# Designing a minibinder for a zinicin-like metallopeptidase

The target is a zinicin-like metallopeptidase from Corynebacterium.

Target sequence: MAVPRYRTRSLRFDQAVLEAYAPLQNAYFDQLAGVDLAVDTVPRMRLRADMTVLPDDIVADGPVPLGRILQAGVDSQGLPTRARIVIFRAPVEQRCTNAYERAELLTWILTALIANYLNVSPEDIDSGFEY

Starting binder sequence: DNGRIVEAFVEENDDGSFTLAINDIRKILSKKDADLLGKMIEEDFQKFKSIFKDLFIKQGVNDKLADLLADMMLEAILILVKERQ

Here is the predicted structure of the unmutated complex.
């Protein structure tokens, strides 16, 4: 019998992301209605091949991506796609020693991504925001 | 404005196999081969970084971005292997 994978970590992280997102979602309900929220264990990259630096729609700690906002568009079949915020769990967890630090970092990431999506300054969302 | 996009990821499938993706190229590694690759990367990270970086360069990715994506893919493999043990 295979040992069950420990899934409680993933569920706790997903819940922490939802908890950090809820106040922002409530504050910007109409503007975020078309935005999906997802968590990937590891980063997934979709970038222009000629880029030399990470684009502003990726929130990173130096070279390490922590999350990304993908704008709405169309897929290869011409069907519409929704905007999507993606949080990268492993890099976030590697930077946190407790639930408080995790919540704080997730709020920081989400504020920056939502500001990018809304085309406003992060300080407009959180007056104390620092990069 | 140009249409040339690079896509890169590693995904663990339900059966423990990994899908390694660079643009339209997909390689599926069995659970055994994925675990072996993780061990080999731990033993000689720079060798596999060079291999992956060359794959990105062949896809038309500039040197700096290819270096970043190669690191990202190797780290993703190591993380996914570690977390299932």
């Amino acid at each position: 019998m295979a040992v069950p994978r420990y899934r409680t970590r993933s569920l706790r992280f997903d819940q922490a992301v939802l908890e950090a997102y809820a106040p922002l979602q409530n504050a910007y309900f109409d503007q975020l209605a078309g935005v999906d929220l997802a968590v990937d264990t590891v980063p997934r990259m979709r970038l222009r091949a000629d880029m030399t630096v990470l684009p502003d729609d990726i929130v990173a700690d130096g070279p390490v991506p922590l999350g990304r906002i993908l704008q709405a568009g169309v897929d290869s079949q011409g069907l519409p796609t929704r905007a999507r915020i993606v949080i990268f769990r492993a890099p976030v967890e590697q930077r946190c020693t407790n639930a408080y630090e995790r919540a704080e970092l997730l709020t920081w990431i989400l504020t920056a991504l939502i500001a990018n999506y809304l085309n406003v300054s992060p300080e407009d969302i959180d007056s104390g925001f620092e990069y | 404005d140009n249409g040339r996009i690079v896509e890169a990821f590693v995904e663990e499938n339900d059966d423990g196999s990994f899908t390694l993706a660079i643009n339209d190229i997909r390689k599926i590694l069995s659970k055994k081969d994925a675990d072996l690759l993780g061990k080999m990367i731990e033993e000689d990270f720079q060798k596999f970084k060079s291999i992956f970086k060359d794959l990105f360069i062949k896809q038309g990715v500039n040197d700096k971005l290819a270096d970043l994506l190669a690191d990202m893919m190797l780290e993703a493999i190591l993380i996914l292997v570690k977390e299932r043990q």

All structures and binding changes here are computational predictions, not laboratory measurements.

## The binder's first strand and third helix

Does R4->L/L65->N make the binder hold the target better than the starting design, which is the initial reference? No, predicted binding is far worse. Binder position 4 keeps its backbone hydrogen bond to target A49, and its new leucine touches that residue. On the third helix, L65 rests against target A49, whereas N65 contacts target M51 and hydrogen-bonds to its backbone. Making a hydrophobic contact polar may be costly, but the two effects cannot be separated.

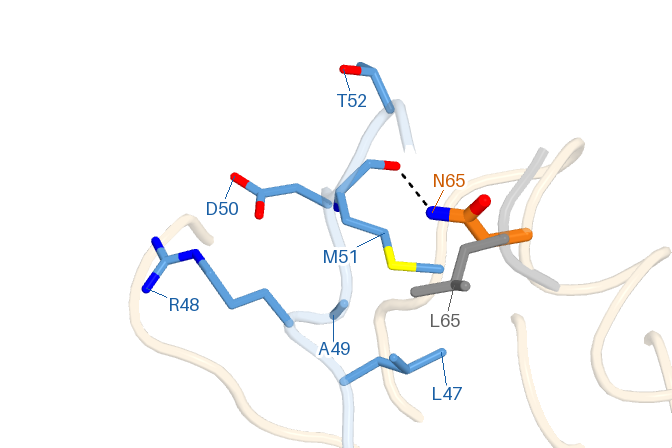
L65->N near target A49 and M51, with the old side chain gray, the new one orange and target residues blue. Here and below, any dashes link polar atoms that lie close in one sampled model; the discussion ignores those that don't recur across predictions.

Is the A8->W variant a stronger or a weaker binder than the reference? A weaker one, by prediction. This strand position keeps its backbone hydrogen bond to target M45, and the indole settles against target P43 and M45. However, binder M72 loses both of those partners and binder L69 loses target M45, suggesting that the ring displaces useful helix packing.

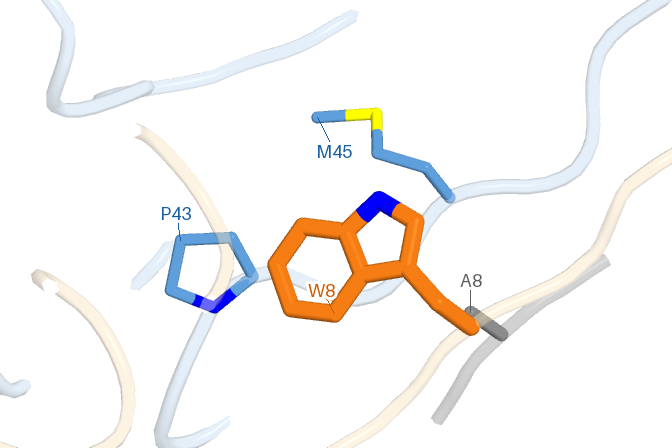
A8->W beside target P43 and M45.

How does F9->W alter the interaction with the target? The modelled interaction is diminished. Either ring lies against target R44 from the binder's strand, as aromatic faces often do with arginine. The contacts offer no clear reason for the decline.

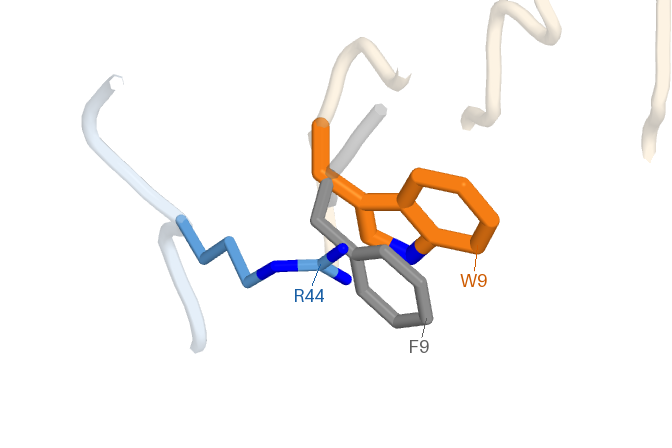
F9->W beside target R44.

Does E83->Y weaken or strengthen the association? It greatly weakens the predicted association. Near the end of the third helix, E83 forms salt bridges with target R9 and R89, despite the nearby like charge of target E93. Tyrosine hydrogen-bonds to target R89 and E93 but forms no salt bridge, and binder A76 and I79 lose touch with target V42. The site seems to prefer glutamate's combination of charge and shape.

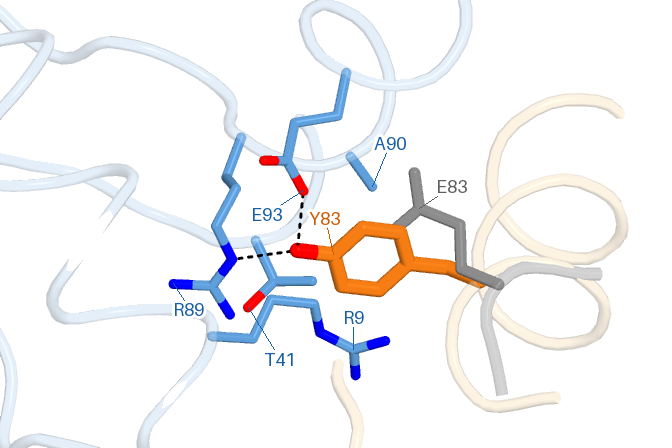
E83->Y near target R9, R89 and E93, with the old binder overlaid on the new pose.

## The rim of the interface and beyond

Does D1->N/Q59->E improve binding? Yes, predicted binding goes up, and this variant becomes the reference. Neither original residue has a steady target contact. N1, at the binder's terminus, only grazes target D50, and E59, on the second helix, still has no partner. Binder N62 gains a backbone-to-backbone hydrogen bond with target A49. Removing a negative charge near target D50 may help, but neither substitution can be credited alone.

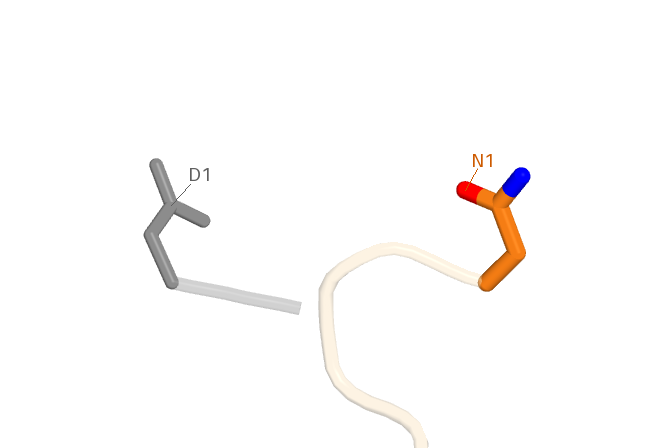
D1->N, with the old binder overlaid on the new pose and no target residue close enough to draw.

Which better describes the I41->D variant, stronger or weaker than the reference? Stronger, as computed, so it is carried forward. This binder loop position has no lasting target contact before or after. Elsewhere, binder E7 gains a salt bridge with target R44, and binder R4 and N62 settle against target A49 and D50 respectively, while N62 loses some hydrogen bonding. The benefit is presumably indirect.

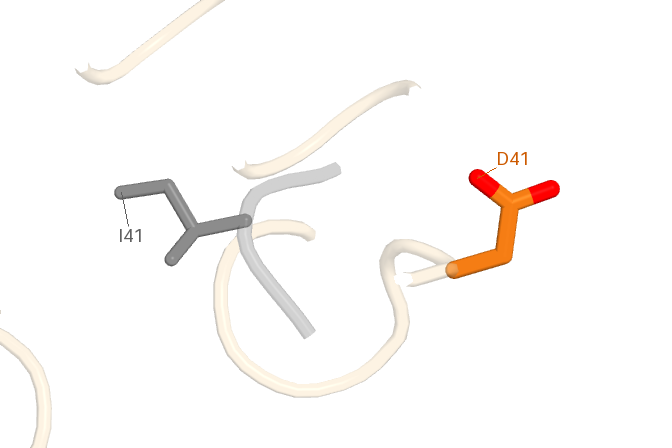
I41->D, with the old binder superposed on the new pose and no target residue within drawing range.

## The charged patch at target R9 and R89

Does E83->D give better binding? No, it is expected to bind far worse. Aspartate keeps the salt bridges to target R9 and R89 and remains near target E93, but no longer lies against R9. Charge alone appears insufficient, and glutamate's extra methylene may provide the reach for a comfortable fit.

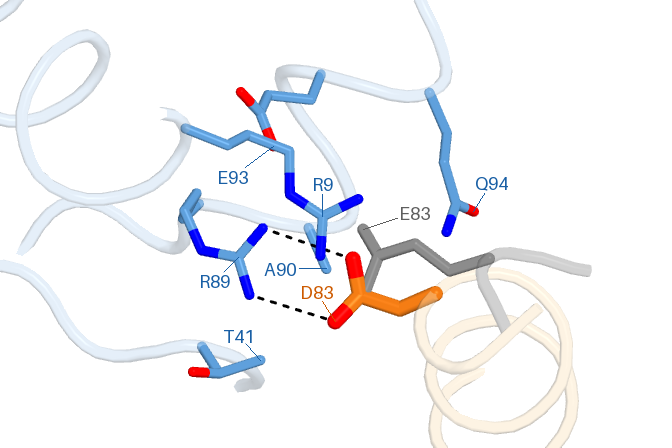
E83->D among target R9, R89 and E93.

Is the E83->W variant stronger or weaker than the reference? Much weaker, according to the prediction. Tryptophan leans on target R9, R89 and A90 and removes the like-charge pairing with target E93, but forfeits the salt bridges. Aromatic packing seems a poor exchange for them.

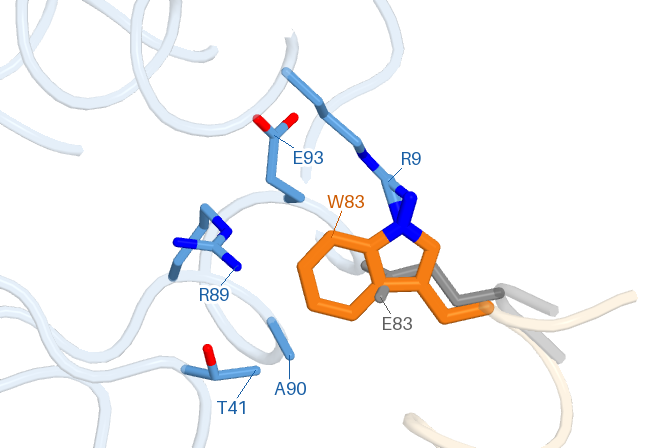
E83->W beside target R9, R89 and A90.

What does R4->M/E83->Q do to the interaction? The computed interaction is sharply diminished. M4 retains the backbone hydrogen bond to target A49 but loses the packing there. Q83 trades the salt bridges for contact with target A90, including a hydrogen bond to its backbone. Glutamine has glutamate's length without its charge, so the result fits a need for both, although R4->M may contribute.

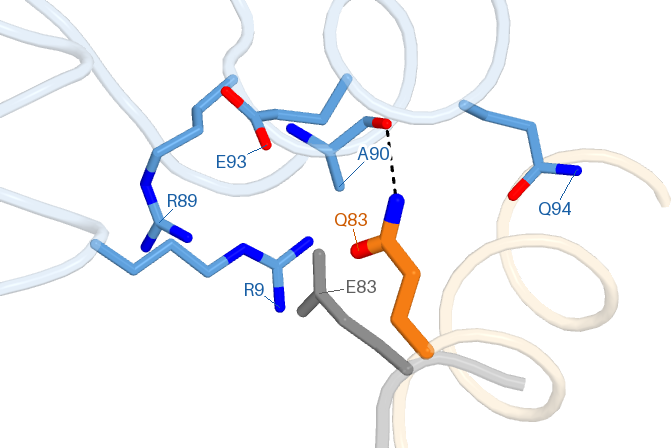
E83->Q near target R9, R89 and A90.

## Along the target strand and its neighbouring loops

Does V10->F strengthen or weaken the association? It weakens it substantially in the prediction. On the binder's strand, V10 just brushes target V42, while phenylalanine makes fuller contact. Binder I5 loses target L47, however, and binder R4 stops packing against target A49. The bulky ring may disturb how the strands lie together.

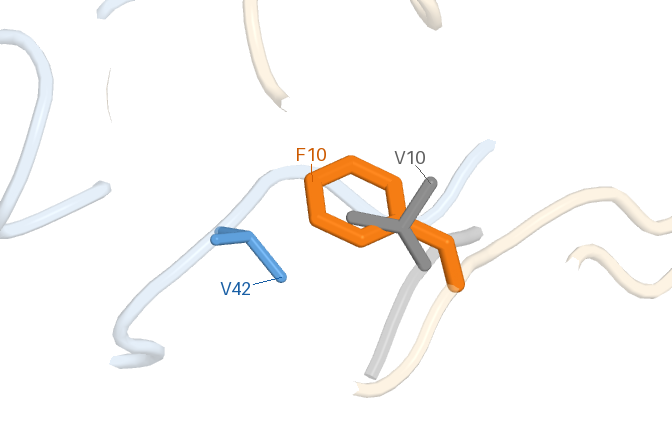
V10->F beside target V42.

Does F9->Y/L69->F help the binder bind? No, modelled binding is far worse. Y9 rests on target R44 as F9 does. On the third helix, F69 extends the leucine's contact with target M45 to target L47, while binder I5 and V6 lose their packing against L47. Competition for that residue is plausible, though the tyrosine could also matter.

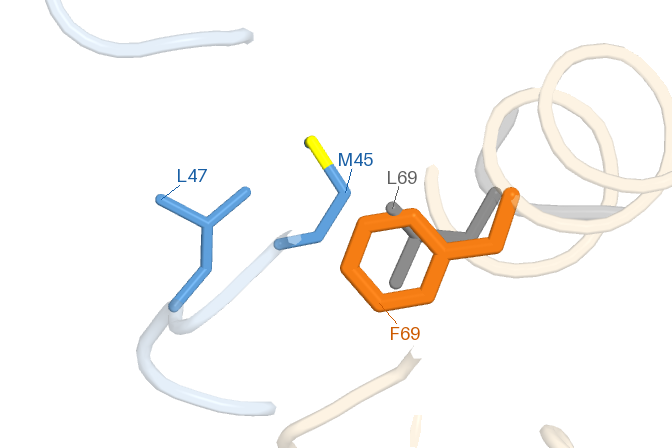
L69->F beside target M45 and L47.

Is a stronger or a weaker binder expected from V6->L? A much weaker one is expected. The backbone hydrogen bond to target L47 survives, but the side chain shifts from L47 to target A49. Binder I5 also loses target L47, and binder N62 loses its backbone bond to target A49. The shorter, beta-branched valine probably suits this strand position better.

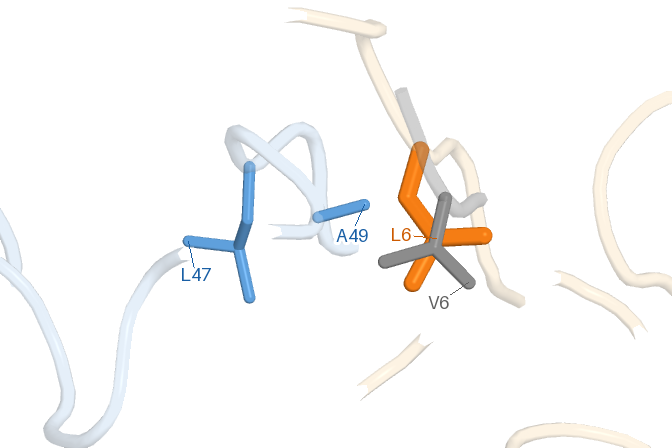
V6->L near target L47 and A49.

How does R4->V/K64->R change the interaction? The predicted interaction is greatly reduced. V4 keeps only the backbone hydrogen bond to target A49. On the third helix, K64 lies against target T52, whereas R64 merely skims target T52 and V53. Binder N62 also stops packing against target D50 and M51. The hold on this target loop seems to loosen, through either substitution or both.

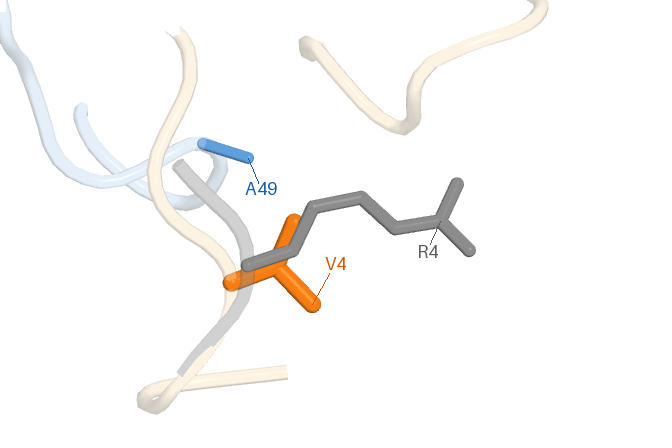
R4->V beside target A49.

Does F9->D/M72->V weaken or strengthen the association? It weakens the computed association. D9 touches target R44 without forming a salt bridge, and binder E7 switches its salt bridge from target R44 to R46. V72 keeps the methionine's contacts with target M45 and P65. Smaller side chains may cover these surfaces less well, but their separate effects are unknown.

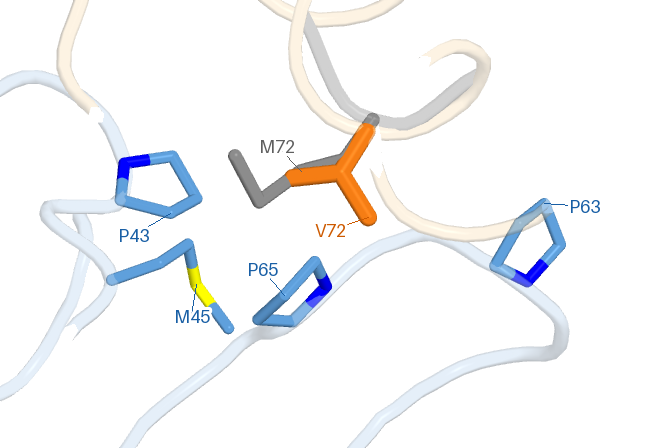
M72->V among target P43, M45, P63 and P65.

Does A76->L make the binder bind better? Yes, predicted binding rises, and this variant becomes the reference. From the third helix, alanine reaches only target V42, while leucine reaches target P43 as well. Binder M72 also gains contact with target P63. The larger aliphatic side chain probably fills spare room against this nonpolar surface.

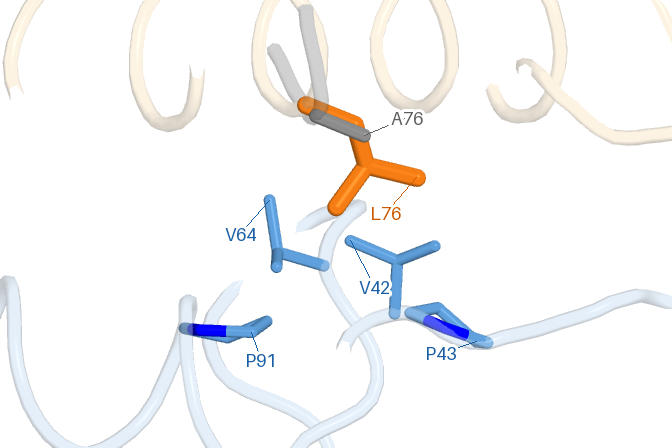
A76->L near target V42, P43, V64 and P91.

Which describes the L69->W variant, a stronger binder than the reference or a weaker one? A weaker one, as modelled. Leucine touches target M45, and tryptophan adds target L47, but binder I5 and V6 lose their packing against L47. The same exchange occurs with F69, supporting the inference that a ring here crowds out the binder's own strand.

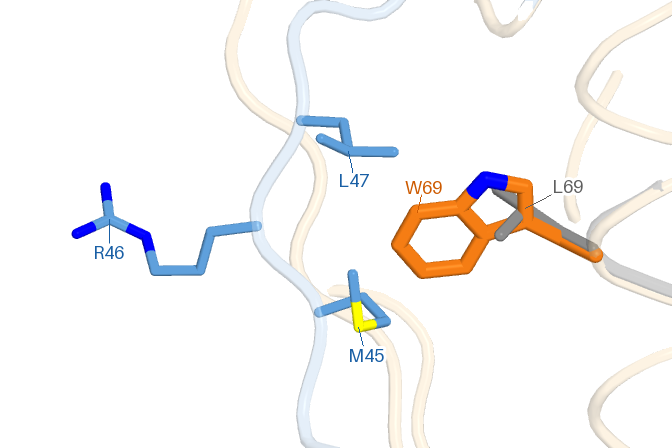
L69->W beside target M45, R46 and L47.

## The interface as a whole

The best design is the A76->L variant, which carries D1->N/I41->D/Q59->E/A76->L. It is predicted to bind far better than the start, with a confidently modelled interface.

Final binder sequence: NNGRIVEAFVEENDDGSFTLAINDIRKILSKKDADLLGKMDEEDFQKFKSIFKDLFIKEGVNDKLADLLADMMLELILILVKERQ

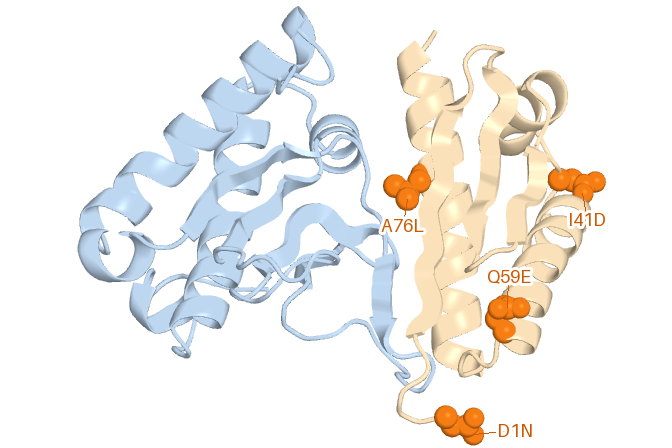
The final complex, with the target pale blue, the binder pale orange and side chains that differ from the start as orange spheres.

The predictions favor a binder that pairs with the target's backbone, with binder R4, V6 and A8 hydrogen-bonding to target A49, L47 and M45 respectively. This stretch does best with compact side chains at binder positions 6, 8 and 10, and phenylalanine at 9 against target R44. Binder N62 and K64 hold the adjoining target loop.

On the binder's third helix, the predictions favor flexible hydrophobic residues: L65, L69 and M72 against the target strand, and L76 against target V42 and P43. Position 83 calls for glutamate, whose charge and length both appear to suit target R9 and R89. Away from the main contacts, binder D41 and the N1/E59 pair are favored for less evident reasons.

The predictions argue against replacing binder E83, enlarging the strand residues at positions 6, 8, 9 and 10, or placing a ring at 69. Added bulk appears useful where there is room for it, and costly where it takes over a neighbour's contact.